Mutating a minibinder against a DUF937 domain-containing protein

The target was a DUF937 domain-containing protein from Hyphomicrobiales.

Target sequence: MGLLDGIIGGAIGVEIATLINGYIEKRGGLQNVVADFEKGGYGDKVKSWIGTGPNMPITAEQVQQTLGSDRMKELGNKFGIPMDKVAAQLAEYLPKAIDKVTPEGKLPTDKS

Starting minibinder: SNKRQDAILLVIFLIAVAAALEEGEMTPEELRKIKRNTAKIVGEVDADELREVLEDARGSGMSDSRYNRLKSLIDEIIAEANQ

Structure prediction before any mutation:
């Protein structure tokens, strides 16, 4: 169990960024990802990541609330899969990935 | 749906496992525990979703060695979950 907690510390940022970009595409564009975070109560955070100013931080719990299911969280805890550390990695890279795809400080043009 | 999002979280974990294996930071017993425990939660994600997320993660940054290891892990975990 302790070993599983340490595994996420590896250098996997490129793969995480690639997954975030794929998630945005599968959601049909960044506007739908924004809607997901607004539904969770975190619209101000995602708008800061799109804008040209400083990025507001997001926590692992806030990412998990927005993106993960309650069932997955419960099962991860039960079986010692560190979903909180996975969510922490997303929390670190998600603002950066969104900032990178919004260099002009606004949502991309309609990609439908 | 939540199934795609859950699959993304699980694949990120498995990428970290693959990285730990590359670095020699995991015993065979630890790997067996990880595969068994992961198989218990794979039912929250569709096996097809896991495989699609793997291919998305391959994108622009994953080495062939890491991809092959990750694919093998996912295949084994899905097989165990079906037992």
């Amino acid at each position: 169990m302790g070993l599983l907690d340490g595994i996420i510390g590896g250098a996997i940022g490129v793969e995480i960024a690639t997954l975030i970009n794929g998630y945005i595409e599968k959601r049909g564009g960044l506007q739908n990802v924004v809607a997901d975070f607004e539904k969770g109560g975190y619209g101000d955070k995602v708008k800061s990541w799109i804008g040209t100013g400083p990025n507001m931080p997001i926590t692992a719990e806030q990412v998990q609330q927005t993106l993960g299911s309650d069932r997955m969280k419960e099962l991860g805890n039960k079986f010692g899969i560190p979903m909180d550390k996975v969510a922490a990695q997303l929390a670190e890279y998600l603002p950066k990935a969104i900032d990178k795809v919004t260099p002009e400080g606004k949502l991309p043009t309609d990609k439908s | 749906s939540n199934k795609r999002q859950d699959a993304i979280l699980l694949v990120i974990f498995l990428i970290a496992v693959a990285a730990a294996l590359e670095e020699g930071e995991m015993t065979p017993e630890e790997l067996r525990k990880i595969k068994r425990n992961t198989a218990k939660i794979v039912g929250e994600v569709d096996a097809d979703e896991l495989r699609e997320v793997l291919e998305d993660a391959r994108g622009s940054g994953m080495s062939d060695s890491r991809y092959n290891r990750l694919k093998s892990l996912i295949d084994e975990i899905i097989a165990e979950a079906n037992q």

All structures and changes in binding described here were predicted by computation, and none was measured.

Round 1 introduced F13L and E44P into the binder, and predicted affinity fell sharply. F13, in helix 1, had rested against target L4, I81 and P82, while E44, in helix 2, had formed a salt bridge with target R71. The variant could not be placed reliably on the target. Leucine offers less surface than phenylalanine, and proline removes the charge and disrupts helices, so either could have been responsible.

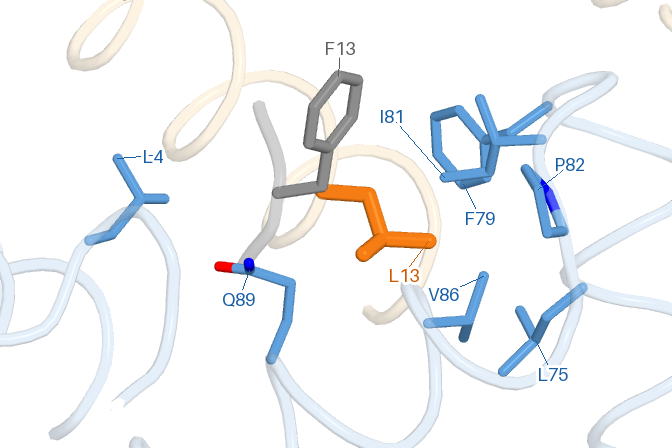
F13L near target L4, I81 and P82, with the old side chain gray, the new one orange and target residues blue. Throughout, dashed lines are the polar contacts of just the one model drawn; only those that persist from model to model count as bonds in the text.

Round 2 combined D6E with G61L, making the design far less likely to bind, by the model. D6, in helix 1, had hydrogen-bonded to the side chain and backbone of target S69, whereas the binder's loop residue G61 had no steady partner. No clear binding position remained. The longer glutamate may have fitted S69 poorly, or the loop may have needed glycine's flexibility.

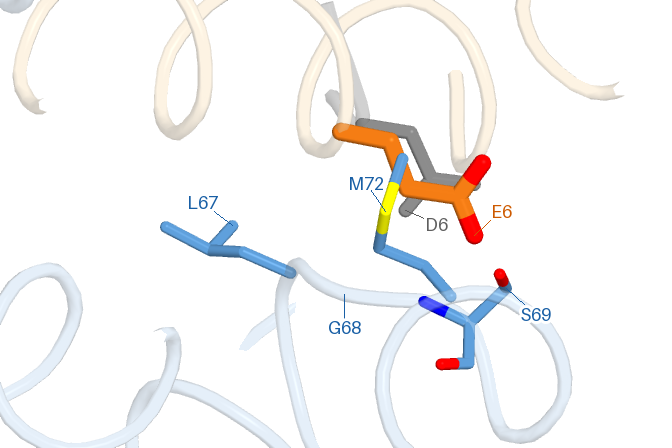
D6E laid onto the earlier pose, beside target S69 and M72.

With L10D and E52D in round 3, predicted affinity dropped steeply. L10, in helix 1, had only grazed target M83, and E52, in helix 3, had paired with target K26. The new complex was uncertain. Aspartate at position 10 probably put a charge in nonpolar surroundings, while at 52 it kept the charge but shortened its reach.

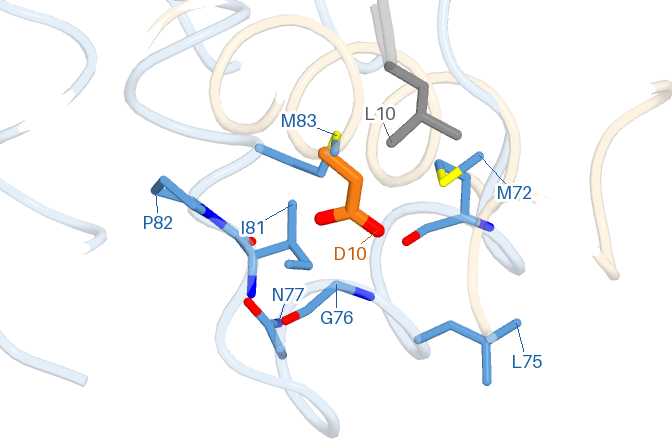
L10D overlaid on the earlier pose, near target M72, L75 and M83.

Round 4 paired D6E with I12E, and the model judged binding much less likely. The binder's I12 had nestled among target I16, L19, V86 and L90, and the variant found no dependable placement. Burying a carboxylate among such hydrophobic side chains is costly, a plausible cause, although D6E may have contributed.

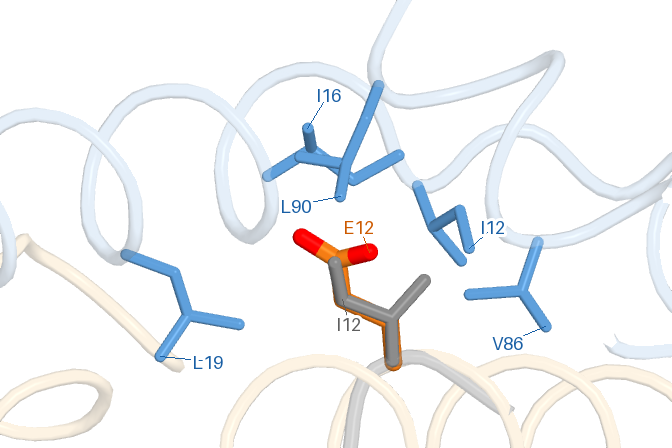
Binder I12E on the earlier pose, among target I16, L19, V86 and L90.

Round 5 brought I8L and A16N, and predicted affinity rose greatly. In helix 1, I8 had touched target Y23, while L8 reached both Y23 and L19. The binder's A16 had lain against target I7 and I8, whereas N16 met target I12 and hydrogen-bonded to Q89. Broader packing, the new polar bond or both could explain the gain. Both mutations were carried forward.

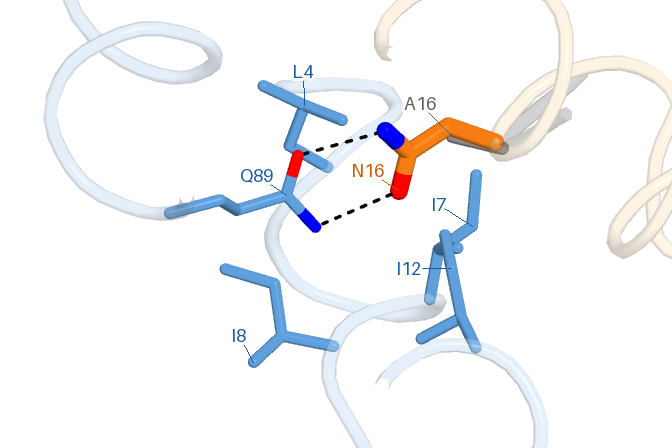
A16N with target I7, I8, I12 and Q89.

In round 6, I34Y and N37V left the binder far less likely to bind, by the model, than the best design so far. In helix 2, I34 had merely brushed target L3, but N37 had leaned on target F79 and hydrogen-bonded to its backbone. No reliable complex emerged. Valine's side chain cannot make that bond, and the bulky tyrosine may also have been hard to accommodate.

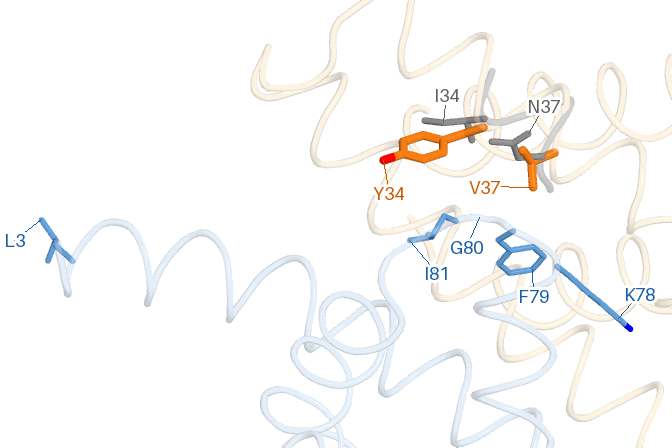
N37V and I34Y near target L3, F79 and I81.

Round 7 tested L9M and R66K, with a large fall in predicted affinity. L9, in helix 1, had contacted target V86, and R66, in helix 4, had formed a salt bridge with target E15. Both substitutions were conservative, yet the binder's position became uncertain. The contacts did not explain so large a loss.

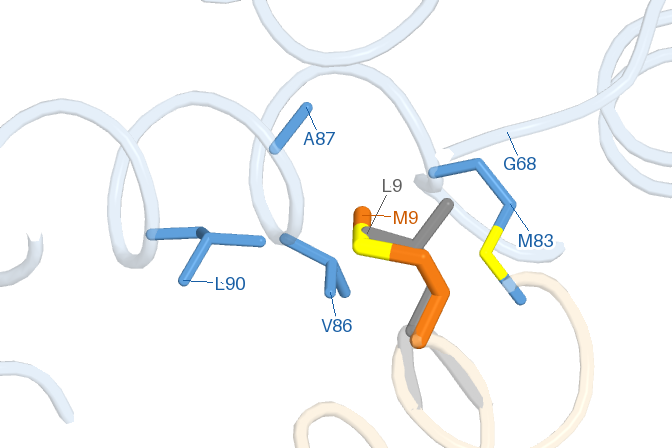
L9M superimposed on the earlier pose, near target M83, V86 and L90.

L8A and E44Q followed in round 8, and modelled binding became much less likely. The binder's L8 had covered target L19 and Y23, and its E44 had paired with target R71. The variant lacked a trustworthy placement. Alanine was presumably too small to span that hydrophobic patch, and neutral glutamine could not preserve the salt bridge, but their effects were not separated.

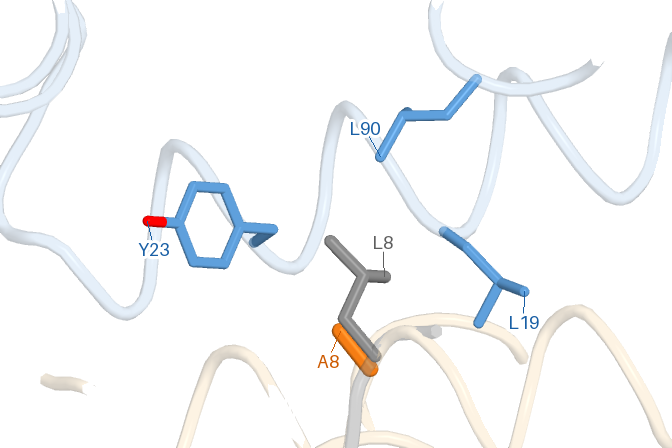
L8A on the earlier pose, facing target L19, Y23 and L90.

Round 9 tested Q5L and R66A, and predicted affinity rose. In helix 1, L5 gave up the glutamine's hydrogen bond to target Y23 but stayed against Y23 and L67, surfaces that plausibly suited a nonpolar side chain. The binder's A66 still touched target E15 without the salt bridge, so that bridge appeared dispensable. Elsewhere, binder R4 gained a hydrogen bond to the backbone of target Y23, and binder L10 reached target M72. Both mutations joined the best design so far, though neither could be credited alone.

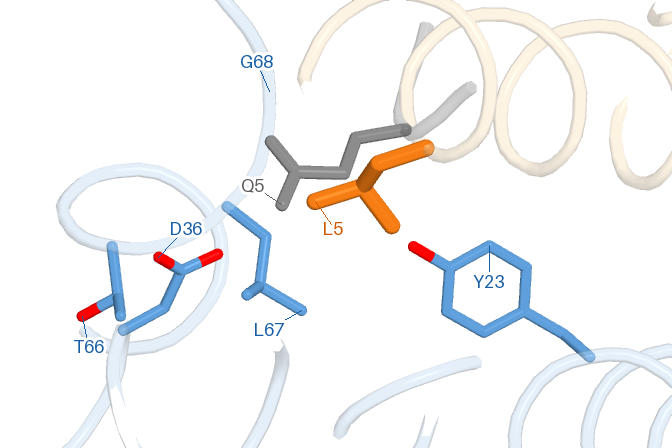
Q5L beside target Y23 and L67.

After V11F and M26R in round 10, predicted affinity fell a long way. V11, in helix 1, had sat against target L19, while the binder's loop residue M26 had scarcely reached target L3. The model could no longer place the binder with confidence. A phenyl ring may have crowded a space suited to valine, although the added loop charge could also have mattered.

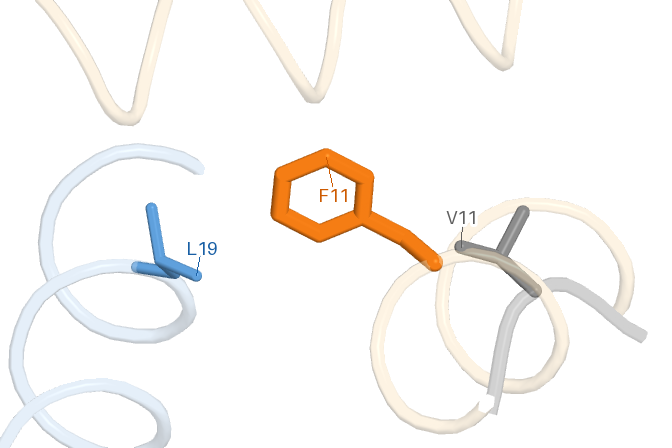
V11F next to target L19.

Round 11 joined D6E to L70Y, and the design was less likely to bind, by the model. The binder's E6 traded the hydrogen bonds with target S69 for a salt bridge with R71. In helix 4, L70 had been at the edge of target L19, whereas Y70 hydrogen-bonded to target E15. The new bonds apparently did not repay what was lost, including the contact between binder I15 and target L19. Still, a defined complex survived, suggesting that D6E alone did not account for rounds 2 and 4.

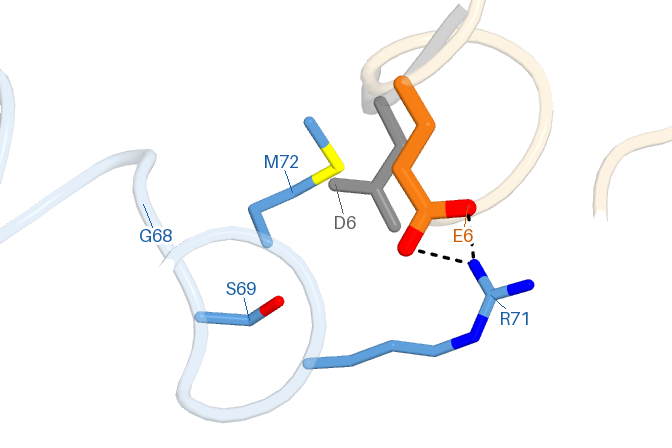
D6E with target S69, R71 and M72.

The mutations in round 12 were A20F and N37M, and predicted affinity dropped sharply. A20, in helix 1, had made only glancing contact with target I7, and the variant had no settled position. Methionine could not replace the hydrogen bond from binder N37 to the backbone of target F79, a possible cause shared with round 6. The much larger residue at position 20 may also have interfered.

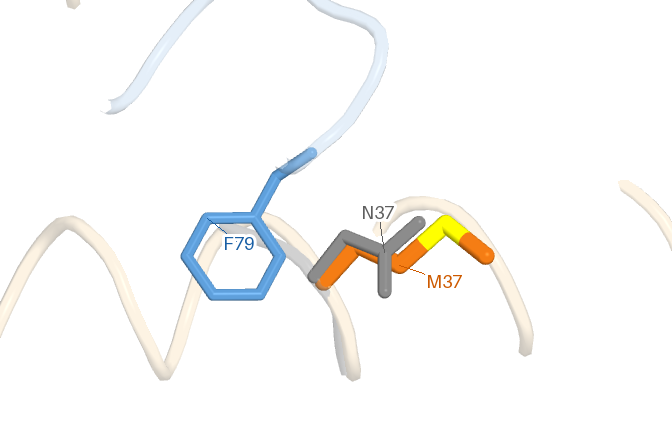
N37M laid onto the earlier pose, beside target F79.

Round 13 made R4T and E49K, which the model rated far less likely to bind. R4, early in helix 1, had hydrogen-bonded to the backbones of target Y23 and K26, while E49, in helix 3, had lain just within reach of target R27. No convincing complex was predicted. Threonine was probably too short for those bonds, and lysine may have been repelled by R27.

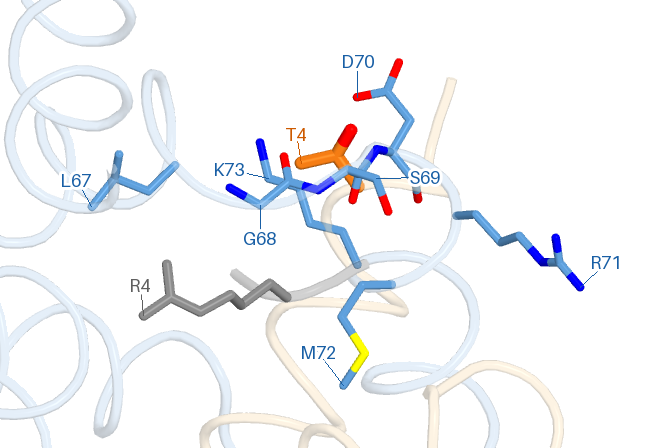
R4T overlaid on the earlier pose, with target L67, S69, R71 and M72 drawn.

With R4W and D6Q in round 14, predicted affinity fell heavily. The binder's W4 still lay against target Y23 and R27 but made none of arginine's backbone hydrogen bonds. Its Q6 bonded to the backbone of target L67 instead of S69, and farther away its N37 lost the bond to target F79. Aromatic packing and a relocated hydrogen bond seemed poor substitutes for the original polar contacts.

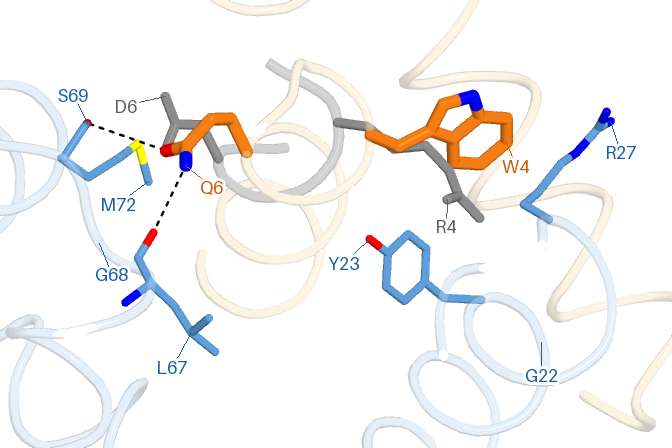
R4W and D6Q with target Y23, R27, L67 and S69.

Round 15 introduced L8E and N37Y, and binding became much less likely in the model. The variant could not be positioned with any certainty. Glutamate put a charge where binder L8 had met target L19 and Y23, and tyrosine probably could not reproduce the compact geometry of binder N37 against target F79. Either fitted the earlier losses at these positions.

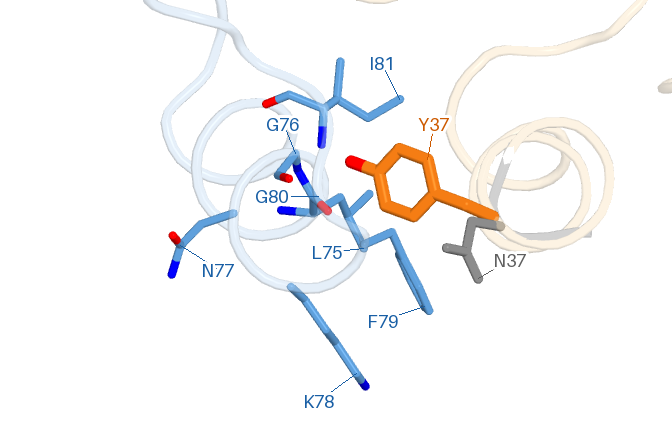
N37Y superimposed on the earlier pose, near target K78, F79 and G80.

R4E and I41V, in round 16, produced a steep fall in predicted affinity. The binder's E4 lost the backbone hydrogen bonds and hardly touched the target, even though its charge complemented target R27. In helix 2, I41 had contacted target M72, L75, F79 and I81, but the smaller V41 kept only F79. The binder shifted, and its D6 let go of target S69. New salt bridges from binder E52 and D56 to target K26 apparently could not compensate.

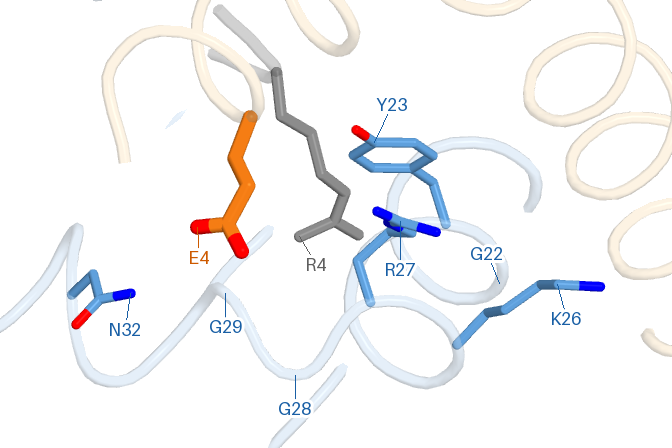
R4E near target Y23, K26 and R27.

The best design overall came from round 9. It carried Q5L, I8L, A16N and R66A, and its predicted affinity was far above that of the start.

Final sequence: SNKRLDALLLVIFLINVAAALEEGEMTPEELRKIKRNTAKIVGEVDADELREVLEDARGSGMSDSAYNRLKSLIDEIIAEANQ

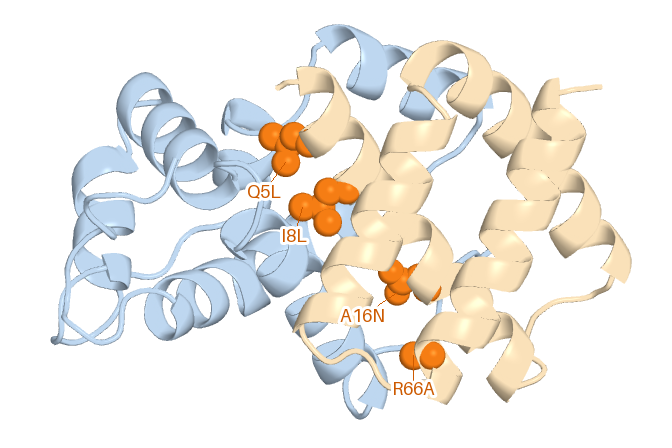
The whole final complex, with the target pale blue, the binder pale orange and side chains that differ from the start as orange spheres.

The predictions favored a hydrophobic face on binder helix 1: leucines at 5 and 8 against the target patch of L19, Y23 and L67, a compact V11 against target L19, and L9, I12 and F13 along the target stretch from I81 to L90. On helix 2, they favored an isoleucine at 41, large enough to reach target M72, L75, F79 and I81.

Around this core, they favored polar side chains of particular reach: R4 for the backbone of target Y23 and K26, D6 for target S69, N16 for target Q89, N37 for the backbone of target F79, and E44 for target R71. A positive charge at binder position 66 was unnecessary. Because mutations came in pairs, these individual preferences remained inferences. The changes to avoid, by the model, were adding charges to the hydrophobic face, shrinking or greatly enlarging its packed side chains, and giving up hydrogen bonds to the target's backbone, even in exchange for new salt bridges.